# Substitutions in a nanobody against a bacterial DUF2384 protein

Target, a bacterial DUF2384 domain-containing protein or one domain of it: MAPMSRIDLVKHGVPPEALGLLAADMGITREQLYVTLGVPRATMERKVRQHRRLNQDESERVVGVARLVGQVEQMVRDSGDPDGFDAARWTASWLQRSLPALGGARPGELMDTAEGREIVSGLVAQMQSGAYA

Starting nanobody: QVQLQESGGGLVQAGGSLRLSCAASGITVKIEVAAWYRQTPGKQRERIAIIQSDGYTNYVDSVKGRFTISRDDAKNTMYLQMNSLIPEDTAVYYCNLDGDYEGRFQDFWGRGTQVTVSS

In silico complex, binder last:
Amino acid sequence: MAPMSRIDLVKHGVPPEALGLLAADMGITREQLYVTLGVPRATMERKVRQHRRLNQDESERVVGVARLVGQVEQMVRDSGDPDGFDAARWTASWLQRSLPALGGARPGELMDTAEGREIVSGLVAQMQSGAYA
Amino acid sequence: QVQLQESGGGLVQAGGSLRLSCAASGITVKIEVAAWYRQTPGKQRERIAIIQSDGYTNYVDSVKGRFTISRDDAKNTMYLQMNSLIPEDTAVYYCNLDGDYEGRFQDFWGRGTQVTVSS
Repeated sequence: MAPMSRIDLVKHGVPPEALGLLAADMGITREQLYVTLGVPRATMERKVRQHRRLNQDESERVVGVARLVGQVEQMVRDSGDPDGFDAARWTASWLQRSLPALGGARPGELMDTAEGREIVSGLVAQMQSGAYA
Repeated sequence: QVQLQESGGGLVQAGGSLRLSCAASGITVKIEVAAWYRQTPGKQRERIAIIQSDGYTNYVDSVKGRFTISRDDAKNTMYLQMNSLIPEDTAVYYCNLDGDYEGRFQDFWGRGTQVTVSS
């Protein structure tokens, strides 16, 4: 997704249907996604039921997770042939791994803040090339 | 350099079976993605099966239901069980492992093994 398209999506608000679609792509429940996003289940489920767009902060969190999935897909494309690779499912699994680079923490624990998402993105970038840590 | 060893290829009658294996001997690599490719003369190499560390698998339509990819993480080995073989399966088969080696996500290729299916 182009940078300007992400800005437009965040400013207009991510549609609530995206929560179910992203969770399904990642092979997790909406509730598991809410934990990763750091958003209240009751608020988000009400927005889903009422078809209300996410606010800007909630939208940035959703876009941030989607960007990480896209970054993982690009990493595999750069290292080999990604045909048939499911980046969303792999990312969900990887977010739950205890990593030495994080002192044993899981990357998913950092996804609820903008700074945490940048740290996690940096880990993927390091795995991809080592040039952009 | 990491070197992959493929085995189990050869000549087989149509309707028969073969089991290919691929081992990353003598290396420490966390395999995240493993795949089998095949190539016939004059054509581009085709990915026919993939398996991810989370257990996800995907197959091209031409091998679905006949081929099964699997992995044994303890032996650092990937397998392709090939059943109900047909002459169109004749090709050089290559394994590909992709994963974390020395802090980088890198892929490794096998040298290829010939599979020939006679009618």

The site combined helical residues of the target, including M75, V76, R89, W90 and M127, with loop residues such as D81 to D86 and R97. At the start, the binder's CDR1 lay by target F85, W90 and R97, its CDR2 ran from G84 to R89 and R97, and its CDR3 reached M75, V76, S79 and M127.

Numbering is sequential along each chain, with no antibody scheme, and all substitutions are in the binder. Every structure and outcome here was computed rather than measured, and real binding may differ.

## I to L at position 31 and D to E at position 107

This candidate, altered in CDR1 and CDR3, ranked worse than the starting design, which remained the running best. Binder I31 had made no steady contact, while D107 had rested against target S79. The variant could not be placed reliably, so contacts offered no explanation.

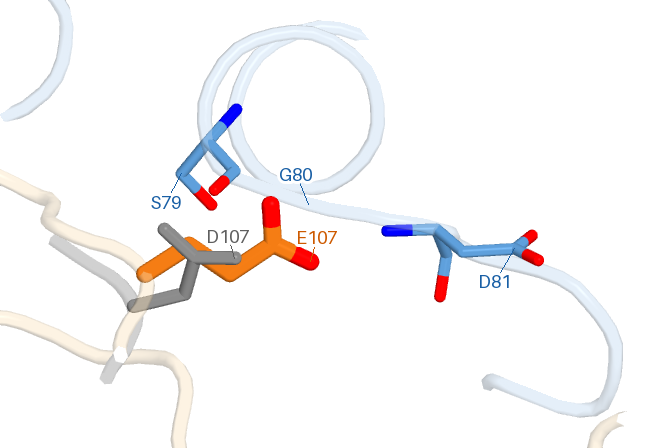
D to E at position 107, overlaid on the earlier pose near target S79, G80 and D81, with the old side chain gray, the new one orange and target residues blue. Each close-up shows one of several predicted models, with close polar atoms joined by dashes; the text counts only contacts that most of the models share.

## S to V at position 53 and D to K at position 98

Predicted affinity increased greatly, and this pair became the running best. In CDR2, V53 gave up serine's hydrogen bond to target R97 and only grazed W90, S93 and R97. In CDR3, K98 traded a hydrogen bond to target S79 for contact with V76 and a hydrogen bond to the D81 backbone. Binder R47 also gained a salt bridge to target D83. A positive charge plausibly suited this acidic loop, though neither substitution was tested alone.

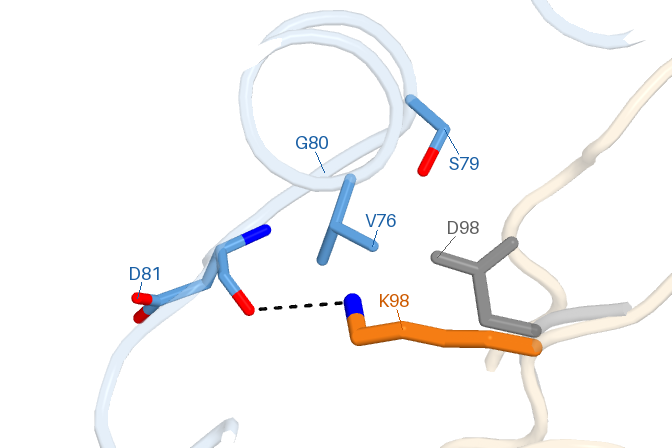
D to K at position 98, with target V76, S79, G80 and D81.

## F to N at position 105 and D to N at position 107

These CDR3 substitutions were predicted to be deleterious and were dropped. Binder F105 had lain against target M75 and V76, with a backbone hydrogen bond to M127. In a shifted pose, N105 met target Y132 instead, and N107 lost the contact with G80. A small polar amide was probably a poor match for the hydrophobic patch, but both changes may have contributed.

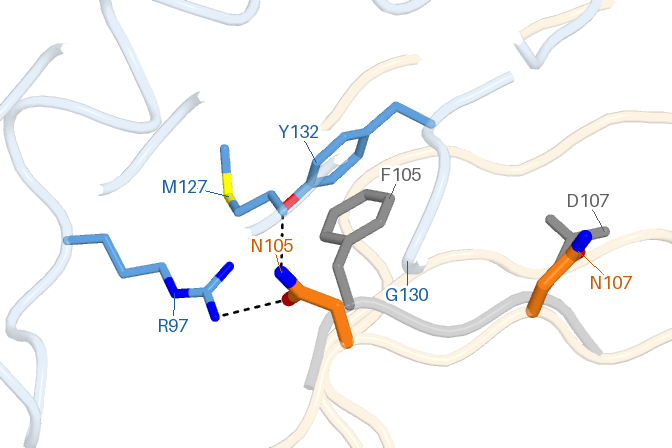
F to N at position 105 and D to N at position 107, with the old binder overlaid on the new pose near target R97, M127, G130 and Y132.

## K to R at position 30 and D to E at position 107

The candidate was predicted to bind more tightly and became the running best. In CDR1, K30 had by now no steady contact, whereas R30 lay against target R97 despite their like charges. Binder E107 kept the contact with target G80 and added a hydrogen bond to the D81 backbone, perhaps through its longer reach. Either substitution could have supplied the gain.

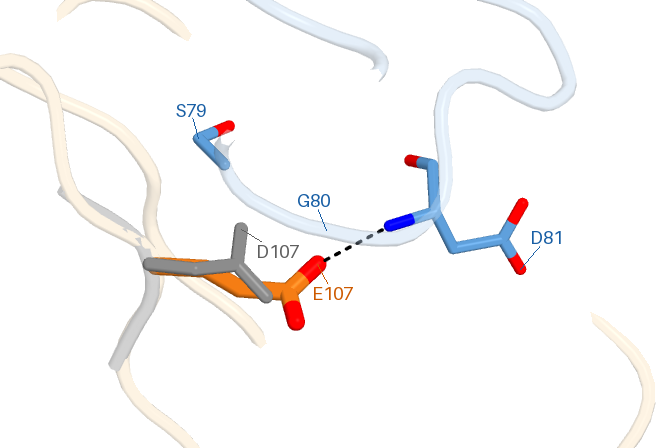
D to E at position 107, with target S79, G80 and D81.

## I to L at position 31

On its own, this CDR1 substitution was expected to enhance affinity, and it was carried forward. Neither side chain touched the target steadily, so the effect was probably indirect. Binder V53 and D54 settled against target S93 and R89, while other contacts lapsed. Both substitutions of the first candidate were now in the running best, showing how much the surrounding sequence could matter.

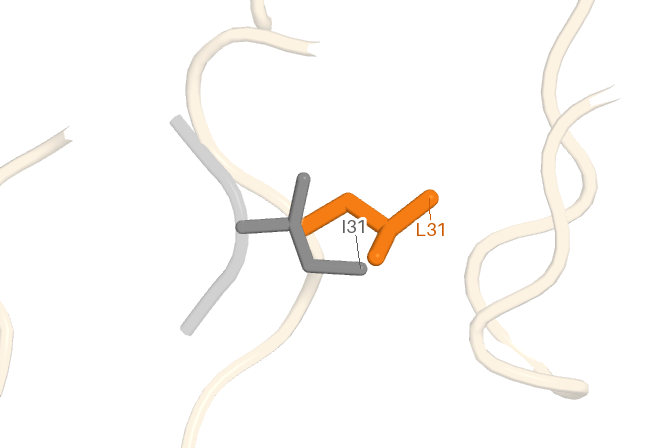
I to L at position 31, with the old binder overlaid on the new pose and no target residue near enough to draw.

## E to R at position 102

This CDR3 charge reversal was predicted to be neutral and was not kept. Neither residue made steady contact with the target, and gains elsewhere came with losses.

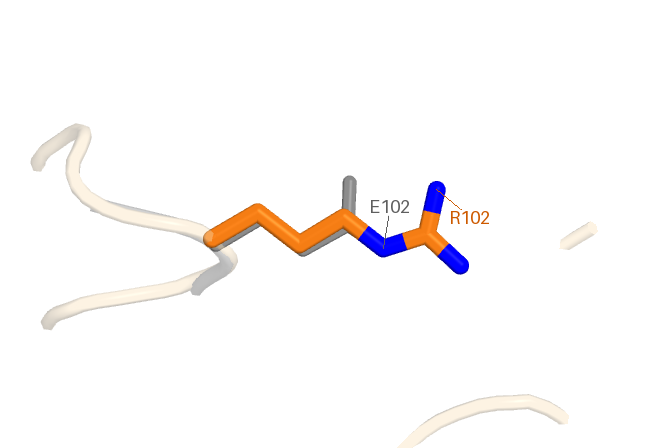
E to R at position 102, with no target residue near enough to draw.

## Y to R at position 56 and G to M at position 103

Predicted affinity hardly moved, and the running best stood. In CDR2, Y56 had covered target D86 and R89, whereas R56 touched only R89, a like charge. In CDR3, M103 reached target L123 and M127, where glycine had only brushed the surface. Added hydrophobic contact may have offset repulsion, or both changes may have mattered little.

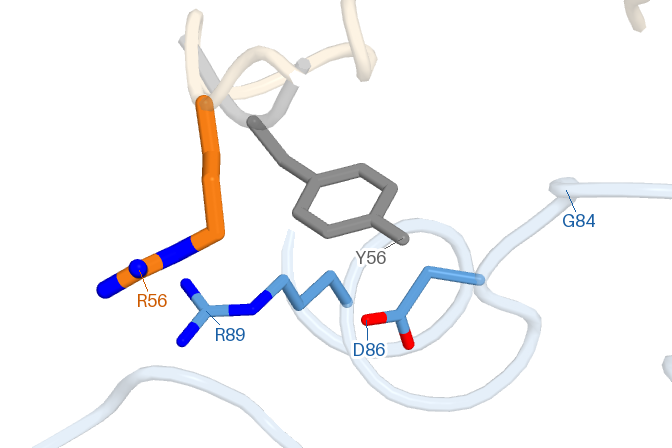
Y to R at position 56, with target G84, D86 and R89.

## T to L at position 28

The candidate was predicted to bind more weakly and was set aside. This CDR1 position had no steady target contact before or after. Binder V53, D54 and N58 lost contacts as others formed, leaving the cause unclear.

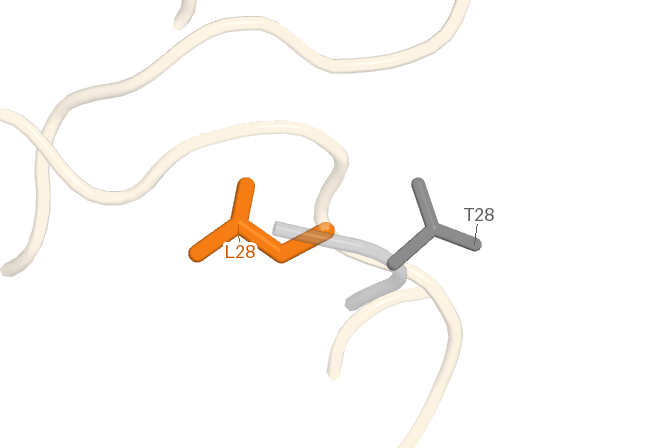
T to L at position 28, with the old binder overlaid on the new pose and no target residue near enough to draw.

## R to Y at position 104

Tyrosine at this CDR3 position left predicted affinity about the same and was not adopted. It lay against target G130 as arginine had, suggesting that the contact needed no charge.

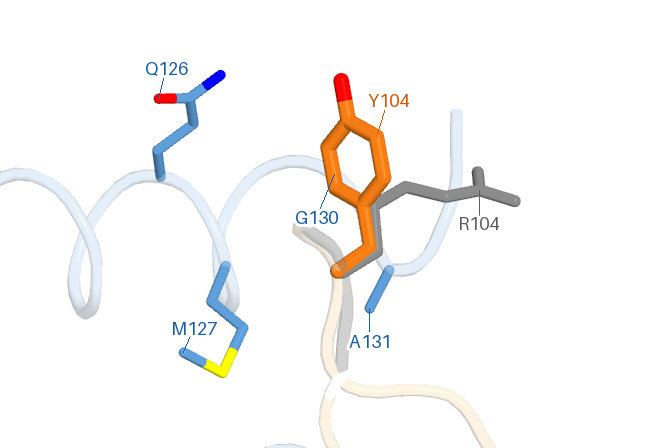
R to Y at position 104, with target Q126, M127, G130 and A131.

## D to S at position 54 and G to S at position 103

Predicted affinity decreased, and both serines were discarded. In CDR2, D54 had formed a salt bridge with target R89, whereas S54 only skimmed R89 and S93. Binder S103, like glycine, scarcely reached target Q126 and M127. The lost charge pair was the likelier cause, though it was not isolated here.

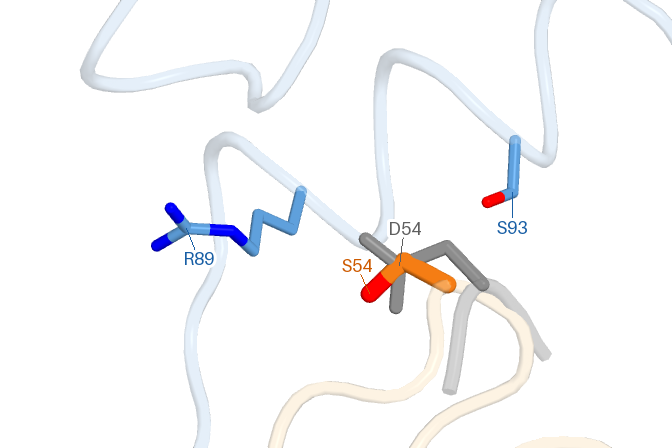
D to S at position 54, with target R89 and S93.

## R to K at position 104

Lysine ranked about level with the running best, which stayed unchanged. It made only glancing contact with target M127 and G130, looser than arginine's contact with G130. This CDR3 position again appeared tolerant.

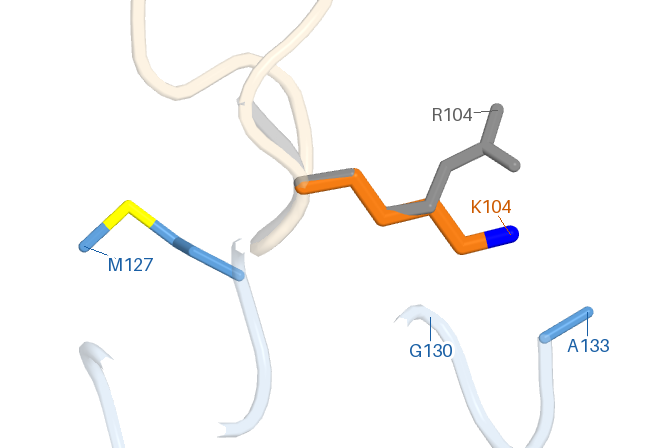
R to K at position 104, with target M127, G130 and A133.

## D to Q at position 54

This single substitution was expected to reduce affinity sharply and was rejected. Binder Q54 still touched target R89 and gained a hydrogen bond to the M26 backbone, but its neutral amide could not form the salt bridge. Together with the serine candidate, this suggested that the negative charge mattered more than contact alone.

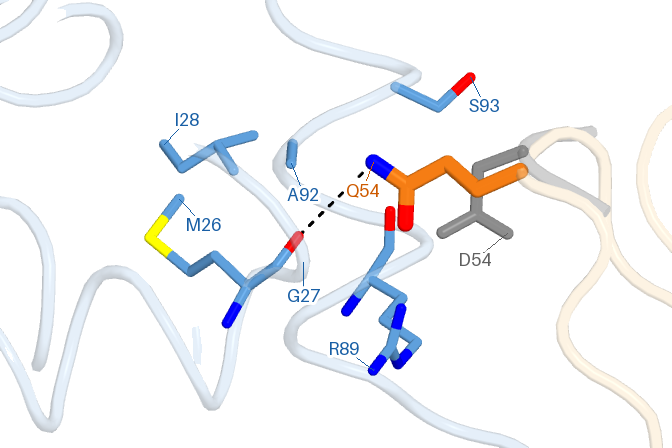
D to Q at position 54, with target M26, R89 and S93 among the surrounding residues.

## I to E at position 50

Glutamate at this CDR2 position ranked worse and was not retained. Like isoleucine, it sat against target G84, but binder Y37 and R47 lost their hydrogen bonds to target D81 and the D83 backbone as other contacts formed. A carboxylate beside an already acidic loop was probably unfavorable.

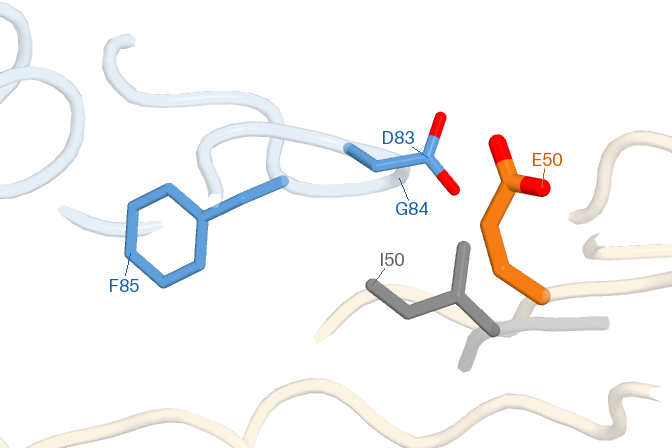
I to E at position 50, with target D83, G84 and F85.

## V to I at position 33 and F to L at position 105

The pair was predicted to bind much more weakly, leaving the running best in place. In CDR1, I33 kept valine's contact with target F85 and added W90. In CDR3, L105 retained target M75 and the backbone hydrogen bond to M127, but lost V76, F85 and W90. Leucine may have underfilled the space occupied by the ring, although crowding by I33 could not be excluded.

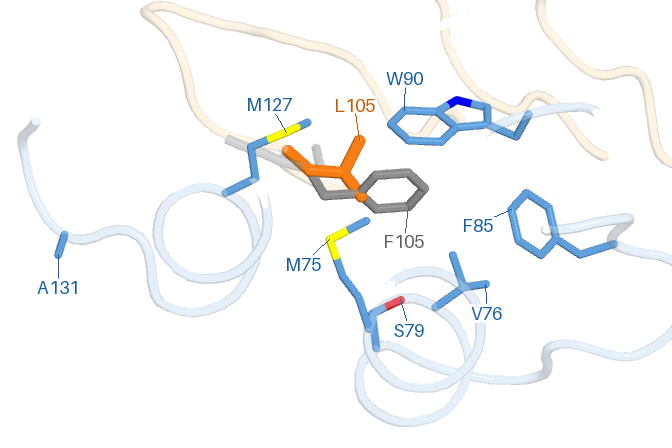
F to L at position 105, with target M75, V76, F85, W90 and M127 among the surrounding residues.

## E to M at position 32

This CDR1 substitution was predicted to be beneficial and entered the running best. Binder E32 had made a hydrogen bond to target W90 and a salt bridge to R97, while M32 had no steady contact. Meanwhile, binder L31 came against target R97, and Q52 and K98 gained hydrogen bonds to the G84 and D81 backbones. Glutamate's bonds may not have repaid the cost of shedding water from its charge, or its removal may have let the loops settle better.

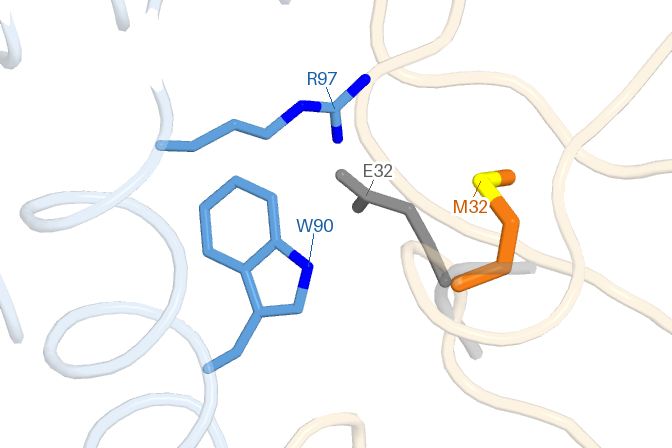
E to M at position 32, with target W90 and R97.

## Q to F at position 52 and F to V at position 105

The candidate ranked far worse and was dropped. In CDR2, Q52 had made hydrogen bonds to the backbone of target G84 and D86, which a phenyl ring cannot do. Valine was also much smaller than binder F105, which had spanned the hydrophobic patch. No dependable pose emerged, so these explanations remained inferences.

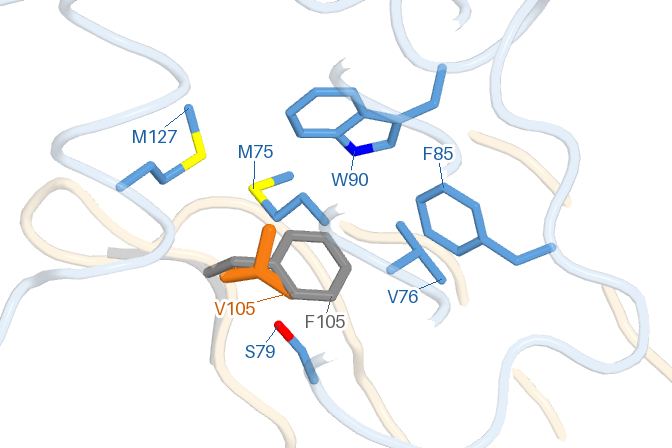
F to V at position 105, overlaid on the earlier pose near target M75, V76, F85, W90 and M127.

## The overall best design

The best design carried R30, L31, M32, V53, K98 and E107. It ranked far better than the start, and its interface was predicted with confidence.

Final sequence: QVQLQESGGGLVQAGGSLRLSCAASGITVRLMVAAWYRQTPGKQRERIAIIQVDGYTNYVDSVKGRFTISRDDAKNTMYLQMNSLIPEDTAVYYCNLKGDYEGRFQEFWGRGTQVTVSS

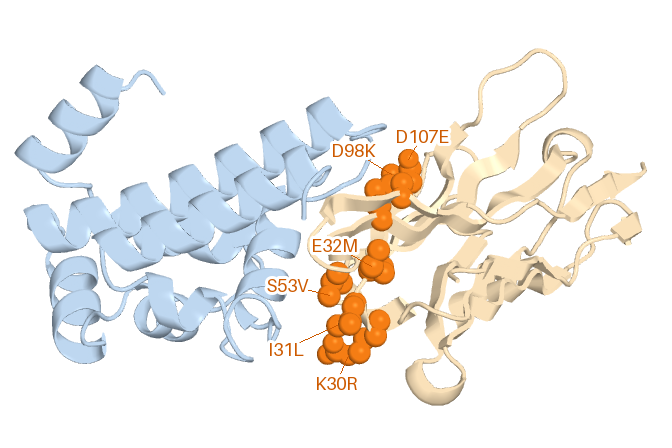
The final complex, with the target pale blue, the binder pale orange and the side chains that differ from the start as orange spheres.

## What the target wants from a binder

The predictions favored a large aromatic side chain at binder position 105, against target M75, V76, F85, W90 and M127. Every smaller replacement fared worse, though always alongside another substitution. They also favored an acid at position 54, paired with target R89.

Along the target's loop from D81 to D86, the favored design offered hydrogen bond donors and positive charge through Y37, R47, Q52 and K98, with hydrophobic V33 and I50 alongside. Binder D100 engaged target W90, W94 and R97 but was never varied. In CDR1, the predictions preferred leucine at 31 and methionine at 32, even at the cost of a salt bridge, while positions 102 and 104 in CDR3 tolerated the changes tried.

The predictions argued against neutralizing position 54, placing an acid at 50, putting leucine at 28 and, less certainly, shrinking the side chain at 105.